# Mutations in a minibinder against a thermostable hemolysin

The target is a thermostable hemolysin from Alcanivoracaceae, or possibly one domain of it.

Target sequence: MKFSAPPKEAFFNAMETPLSLHGKPLRCRVWEAGDAGYQPAAHFIRRYYRLAYGARPCIDASLLVTLEDDQQITRAAVGLNPAALRPLFLEQYLDNPIEQAVGERHGAPVPRERIVEVASLAADGSGTGRVLFVALTEALFNQRLDWIAFTATAQVRTMFARLGLAPQRLAEADPARLGEDAGCWGRYYQFRPQVMIGHVPPGYAALTASGWLGTGGQGYDVVA

Starting binder, 64 residues: FNEEDWERVVGLAMRAYVALDAGDPERTIELLREAIETIRSDPELLKVSQEFVEEFEDLIERLQ

A model of the two together, with the target as the first chain:
């Protein structure tokens, strides 16, 4: 039997939480390679990585997700890589496949089909990265993608702390593991990235309990 | 240097380039000037960001 990822059209269909920032509505959209929105989303991410780190990463994620305002202006973007569909970029930092590393931290086997890499988060800095991540948490929960894996700079780790989330560290993101490609990352490693994992169902519950998710959850400015 | 100030500079620059792509040069200039002011108010940040100040000033000049 062939495992298949959720269709992109369904990814946010069951989303109940309204998204807003400073009283203005936001919405998420999902793009595959070849979609009209994919290259603009990738361009937004490349620009962020150049400005923040002097980096030139290859943007080839299976999906790109954009957070857009009511004028369809991109405010944040992120890449998603279902682990069932491909080797993950962050697995280069690990000695074992991601499902083994997640299973050891969880204390029970975790199927690779339940893991997604969240990569290349970029935002225009006004709390939009948090809004996108909160939206993504509900979407992943609804799609039964139980675990995220990601490489987190200190900035990204602070975002999780502000949301009341406690992802677990797996390893340092050691640039020596990338060989020749490490030079494409500029100053990125000066921001102390770590390979981390997050358990989506408890994270969804925590965000719901604190009011970030739910039918009334995003009616206030998440930056405040 | 202060990472929060760096994050703010990057965010302002991102918003400036988005405004540029949308054909709004006045908004672009406003945001770039705010980014430059933020960099220049922090001597430690200025030491590592000279290339960005030059880039932003060049862009502002072209948009006049």

The site includes a helical stretch of the target bearing F44, R47, Y48, R50, L51 and A52, along with I73, R75, D124, Q155, R187, F191 and R192. All structures and outcomes here are computed predictions, unconfirmed by experiment. Each variant mutates the binder and is compared with the reference, the best design so far.

## E3L+Y17Q

In the binder's first helix, E3 forms a salt bridge with target R192, and Y17 rests against target R47 and L51. How does E3L+Y17Q alter recognition of the target?

Result: Predicted recognition worsens. L3 meets target F191, and Q17 hydrogen-bonds to target R47. These contacts may not repay the lost salt bridge and aromatic cover over L51.

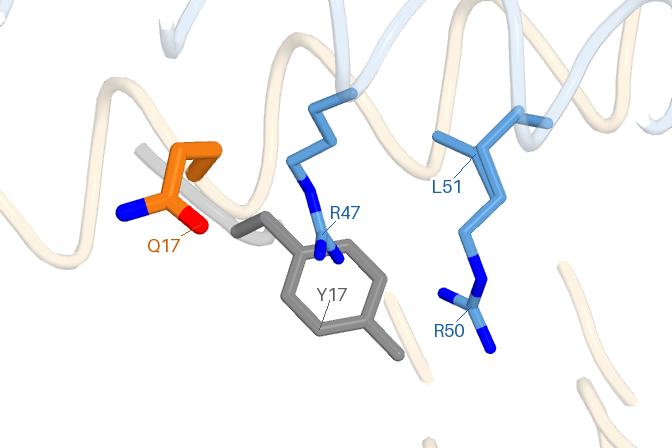
Y17Q near target R47, R50 and L51, with the old side chain gray, the new one orange and target residues blue. Dashes in these pictures mark polar contacts in a single prediction; the text goes by what most predictions agree on, which may be fewer bonds.

## E7L

Binder E7, in the first helix, lies against target Q155. What would you expect from E7L?

Result: Expect stronger binding, probably, and this variant becomes the reference. L7 touches target A52, Q155 and F191. The added packing need not be the cause, since shedding a negative charge may suit this particular design.

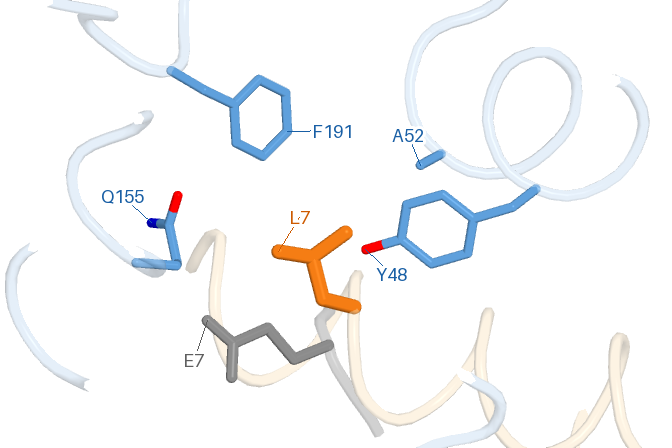
E7L near target Y48, A52, Q155 and F191.

## L7K

Binder L7 contacts target A52, Q155 and F191. Is L7K likely to harm binding?

Result: No, it is predicted to be about neutral, and the reference stays. K7 finds no steady partner, while binder W6 gains contact with target A52, Y53 and F191. Either this compensates, or leucine's packing matters little.

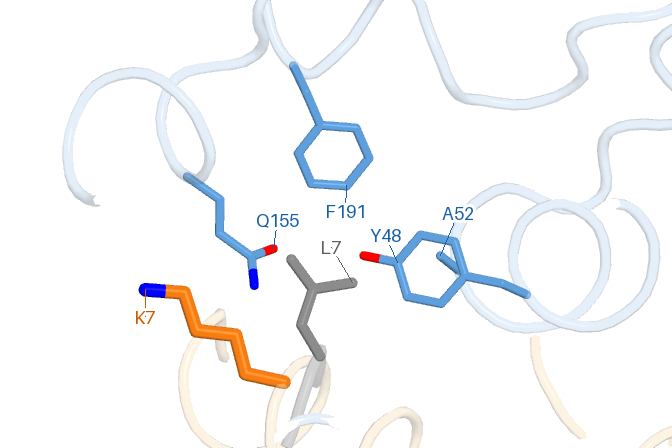
L7K near target Y48, A52, Q155 and F191.

## W6E+E55T

Binder W6 hydrogen-bonds to the backbone of target A52, and E55, in the binder's third helix, pairs with target R50. Gain, loss or no change from W6E+E55T?

Result: A large predicted loss. E6 forms a salt bridge with target R187, but T55 has no lasting contact, and binder E3 parts from target R192. Losing the A52 bond, the R50 pairing or both may be responsible.

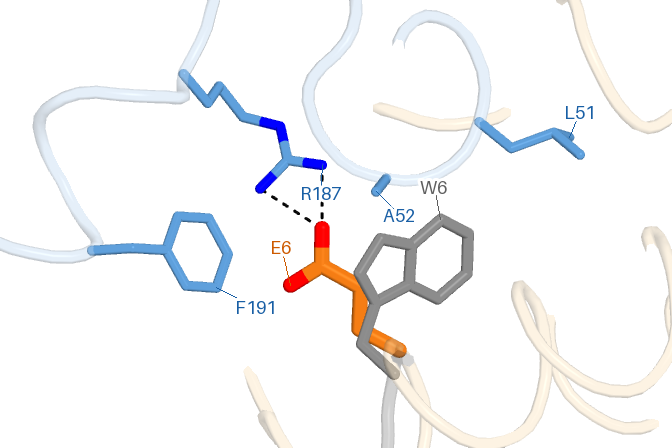
W6E near target L51, A52, R187 and F191.

## L7I+E55R

Binder L7 touches target A52, Q155 and F191, while E55 pairs with target R50. Hypothetically, would L7I+E55R make binding worse or better?

Result: Far worse, as modelled. I7 keeps only Q155, and R55 has no steady partner. A positive charge replacing the acid near R50 is a plausible cause, though isoleucine may contribute.

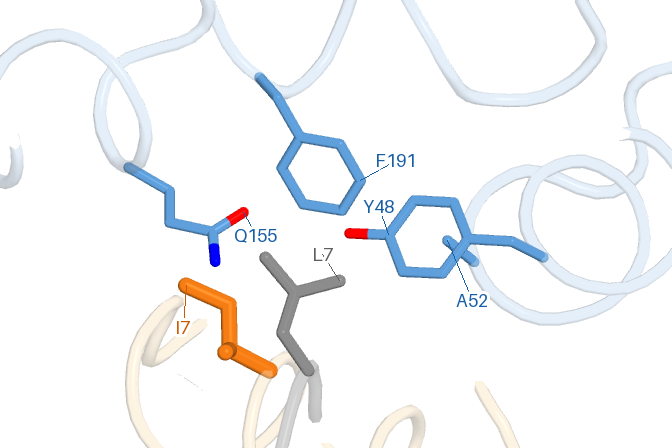
L7I near target Y48, A52, Q155 and F191.

## R15K+D21V

On the first helix, binder R15 touches target D124 and sits near the similarly charged target R75. Binder D21 forms a salt bridge with target R47. How does R15K+D21V alter recognition?

Result: Predicted recognition is essentially unchanged, and neither mutation is kept. K15 contacts target D124 and S126, and V21 meets target I73. The R47 salt bridge seems dispensable, or the new contacts offset its loss.

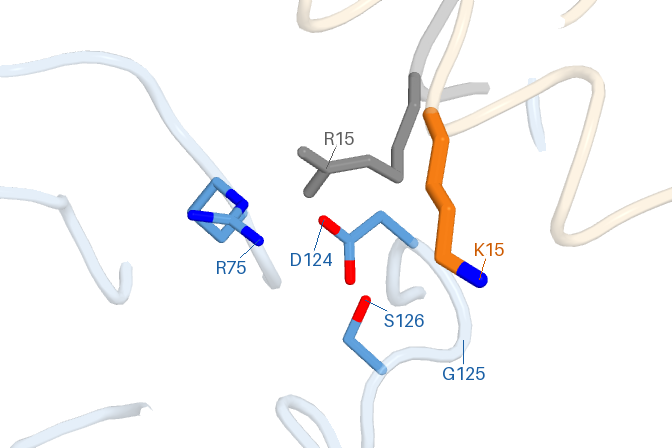
R15K near target R75, D124, G125 and S126.

## M14G+E55D

Binder M14, midway along the first helix, nestles among target F44, R47, Y48, L51 and D124. Binder E55 pairs with target R50. What would you expect from M14G+E55D?

Result: Expect much weaker binding. The binder cannot be placed reliably, so its new contacts are unknown. Glycine probably leaves a hydrophobic gap and loosens the helix, while the shorter aspartate may struggle to reach R50.

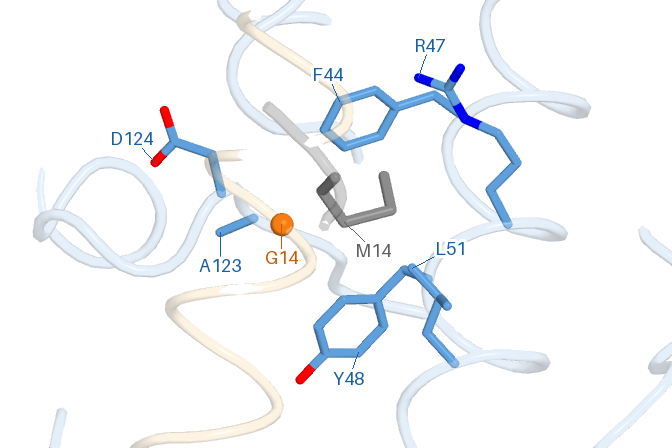
M14G near target F44, R47, Y48, L51, A123 and D124.

## W6N+Y17F

Binder W6 bonds to the backbone of target A52, and Y17 lies against target R47 and L51. Is W6N+Y17F likely to harm binding?

Result: No, it is predicted to help, and both mutations join E7L in the reference. N6 preserves the backbone hydrogen bond, and F17 stays against R47. Binder F1, A13 and V18 gain contacts with target R187, L51 and R75, respectively, although L7 keeps only target Q155 and E3 loses its salt bridge. Smaller side chains may let the helix settle differently, but neither mutation can be credited alone.

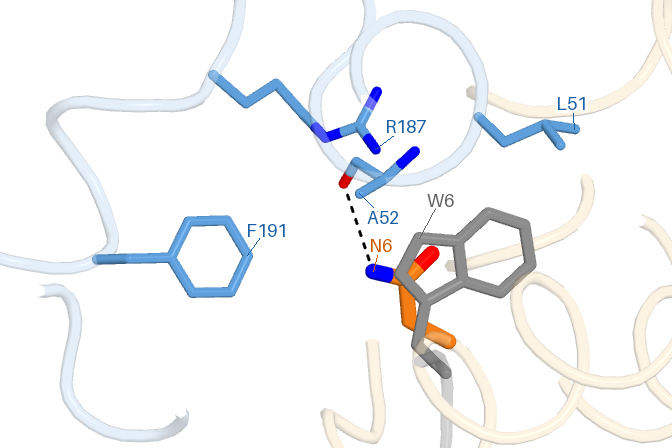
W6N near target L51, A52, R187 and F191.

## L7Q+R15F

Binder L7 rests on target Q155, and R15 on target D124. Gain, loss or no change from L7Q+R15F?

Result: A predicted loss. Q7 only grazes Q155, and F15 scarcely reaches target R75 and D124. Looser contact, including the removal of a positive charge beside D124, may explain it.

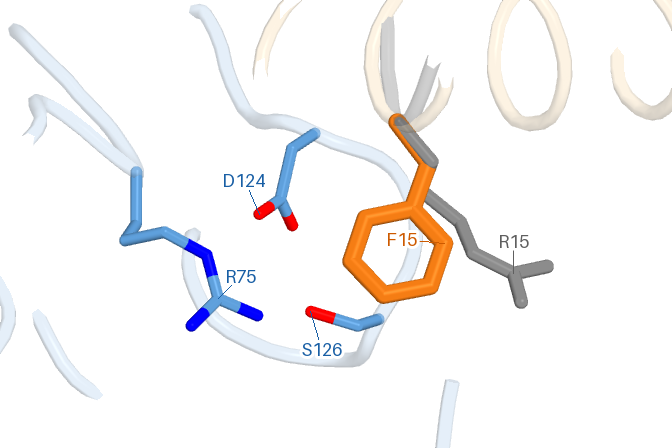
R15F near target R75, D124 and S126.

## F56K

Binder F56, in the third helix, leans on target L51. Hypothetically, would F56K make binding worse or better?

Result: Far worse, by prediction. K56 makes no stable contact, and the bond from binder N6 to target A52 disappears, as do contacts with target R187 and I73. Charged lysine is a poor match for leucine, and the wider losses suggest that the ring helps seat the whole binder.

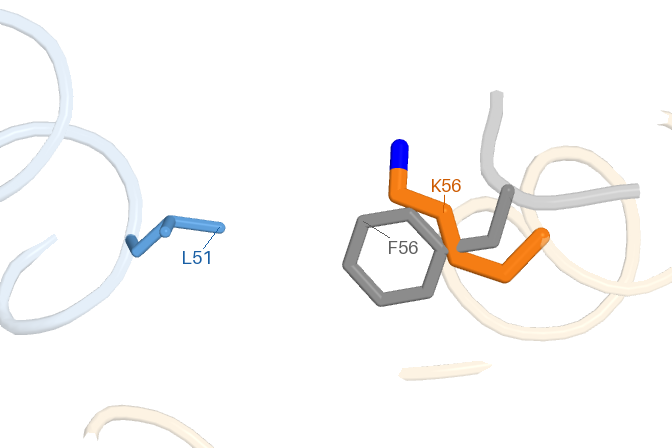
F56K near target L51.

## F52L+E55K

On the third helix, binder F52 covers target R50 and L51, and E55 pairs with R50. How does F52L+E55K alter recognition?

Result: Predicted recognition worsens sharply. L52 merely brushes L51, and K55 puts a positive charge beside R50. Reduced packing and charge repulsion could both contribute.

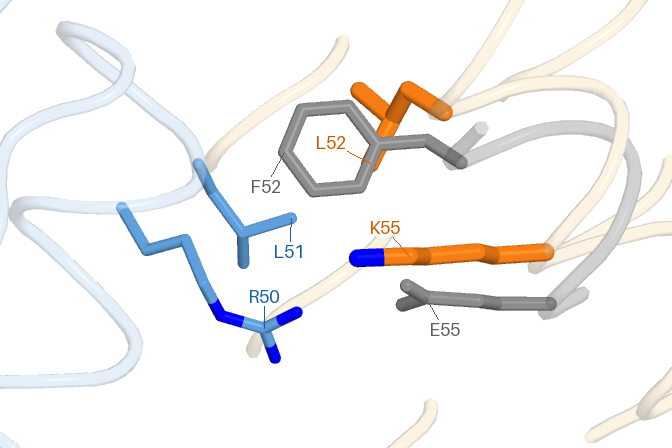
F52L+E55K near target R50 and L51.

## V10F+D21P

Binder V10, in the first helix, fits against target Y48, L51 and A52, while D21 now touches target I73. What would you expect from V10F+D21P?

Result: Expect far weaker binding, with no dependable bound arrangement to inspect. Phenylalanine may be too bulky for valine's space, and proline may disrupt the helix.

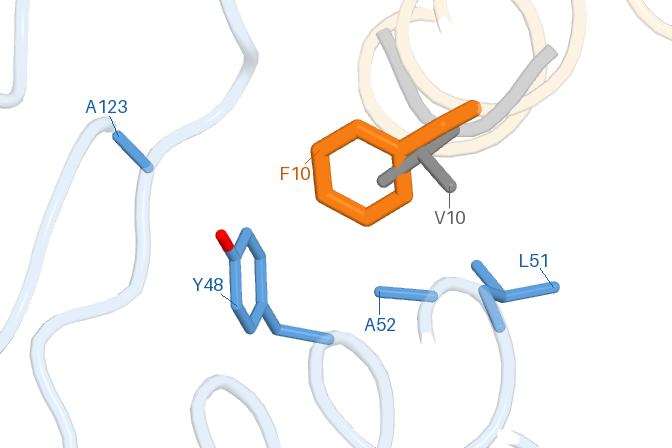
V10F near target Y48, L51, A52 and A123.

## E51Y

Binder E51, in the third helix, forms a salt bridge with target R50. Is E51Y likely to harm binding?

Result: Yes, it is predicted to be harmful. Y51 still lies against R50 but offers no opposite charge, suggesting that this arginine favors an acid here.

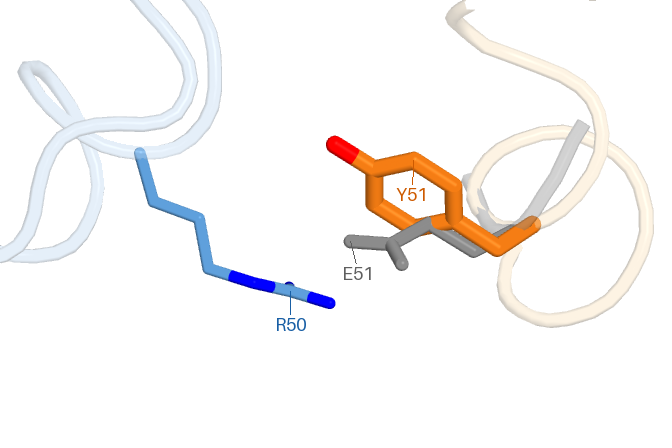
E51Y near target R50.

## M14K+E55Q

Binder M14 contacts target F44, R47, Y48, L51 and D124, and E55 pairs with target R50. Gain, loss or no change from M14K+E55Q?

Result: A large predicted loss, leaving the binder's placement uncertain. Lysine would likely bury a charge among hydrophobic side chains near R47, and neutral glutamine cannot form the salt bridge.

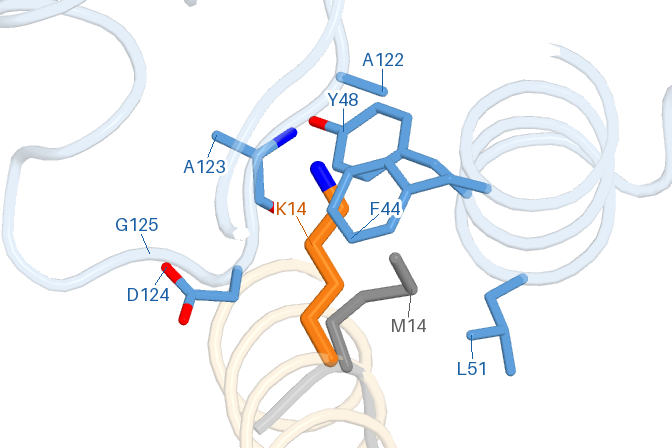
M14K laid onto the reference's pose, near target F44, Y48, L51, A122, A123, D124 and G125.

## L7E+D21E

Binder L7 touches target Q155, and D21 touches target I73. Hypothetically, would L7E+D21E make binding worse or better?

Result: Better, as modelled, and this becomes the reference. E7 hydrogen-bonds to Q155, and E21 remains against I73. Binder E3 regains its salt bridge with target R192, R15 bonds to the backbone of target D124, and V48 meets target R187. These additions may explain the gain. Since removing E7 helps in an earlier design, either its effect depends on its neighbours or D21E outweighs its cost.

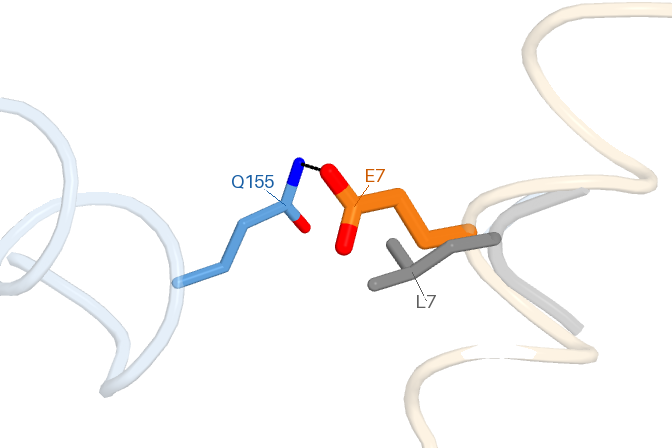
L7E near target Q155.

## G11K

Binder G11, in the first helix, makes only glancing contact with target D124. How does G11K alter recognition?

Result: Predicted recognition is about the same, so G11 stays. K11 reaches target G125, while binder V18 loses target I73. There appears to be room for a long side chain, with little net benefit.

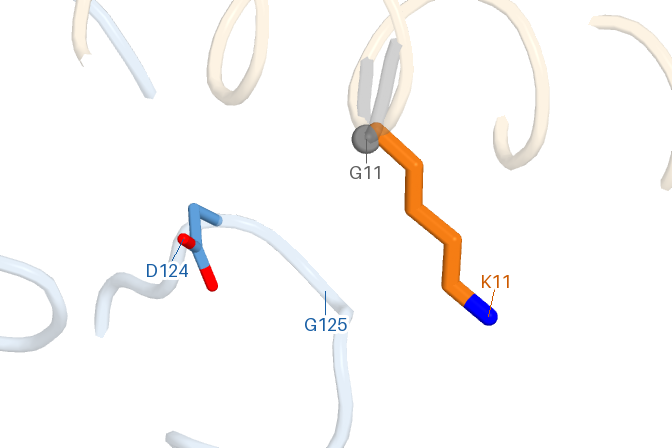
G11K near target D124 and G125.

## The final reference

The best design is the L7E+D21E variant. With position 7 back to glutamate, it differs from the start by W6N+Y17F+D21E. It ranks far above the start, and its interface is predicted with confidence.

Final sequence: FNEEDNERVVGLAMRAFVALEAGDPERTIELLREAIETIRSDPELLKVSQEFVEEFEDLIERLQ

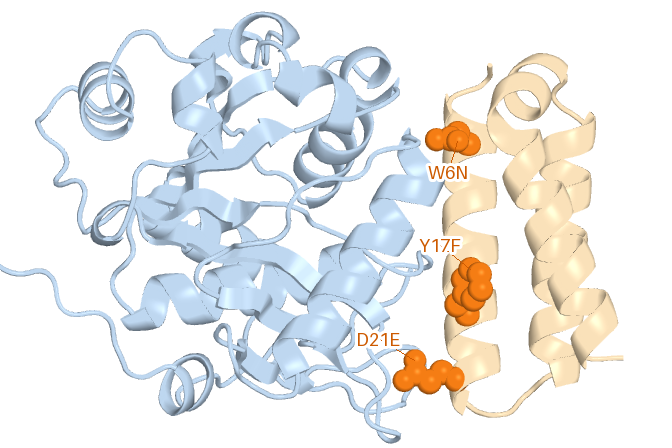
The final complex, with the target pale blue, the binder pale orange and side chains that differ from the start as orange spheres.

## What this target wants from a binder

The predictions favor a hydrophobic centre, with binder V10, M14, F52 and F56 gathered around target L51 and M14 also reaching target F44 and Y48. This suggests a compact side chain at 10, a long nonpolar one at 14 and aromatic rings at 52 and 56, though only F56 is tested alone.

They also favor glutamates at binder 51 and 55, facing target R50. Every variant that replaces E55 fares far worse, but each carries a second mutation.

Around this centre, the favored binder combines N6 bonding to the backbone of target A52, F17 against target R47, E21 beside target I73 and a positive residue at 15 near target D124. Binder positions 7, 11 and 21 allow some variety.

The predictions argue against glycine or lysine at 14, lysine at 56, positive charge facing target R50, extra bulk at 10 and proline at 21, with the caution that most of these are seen only in paired mutations.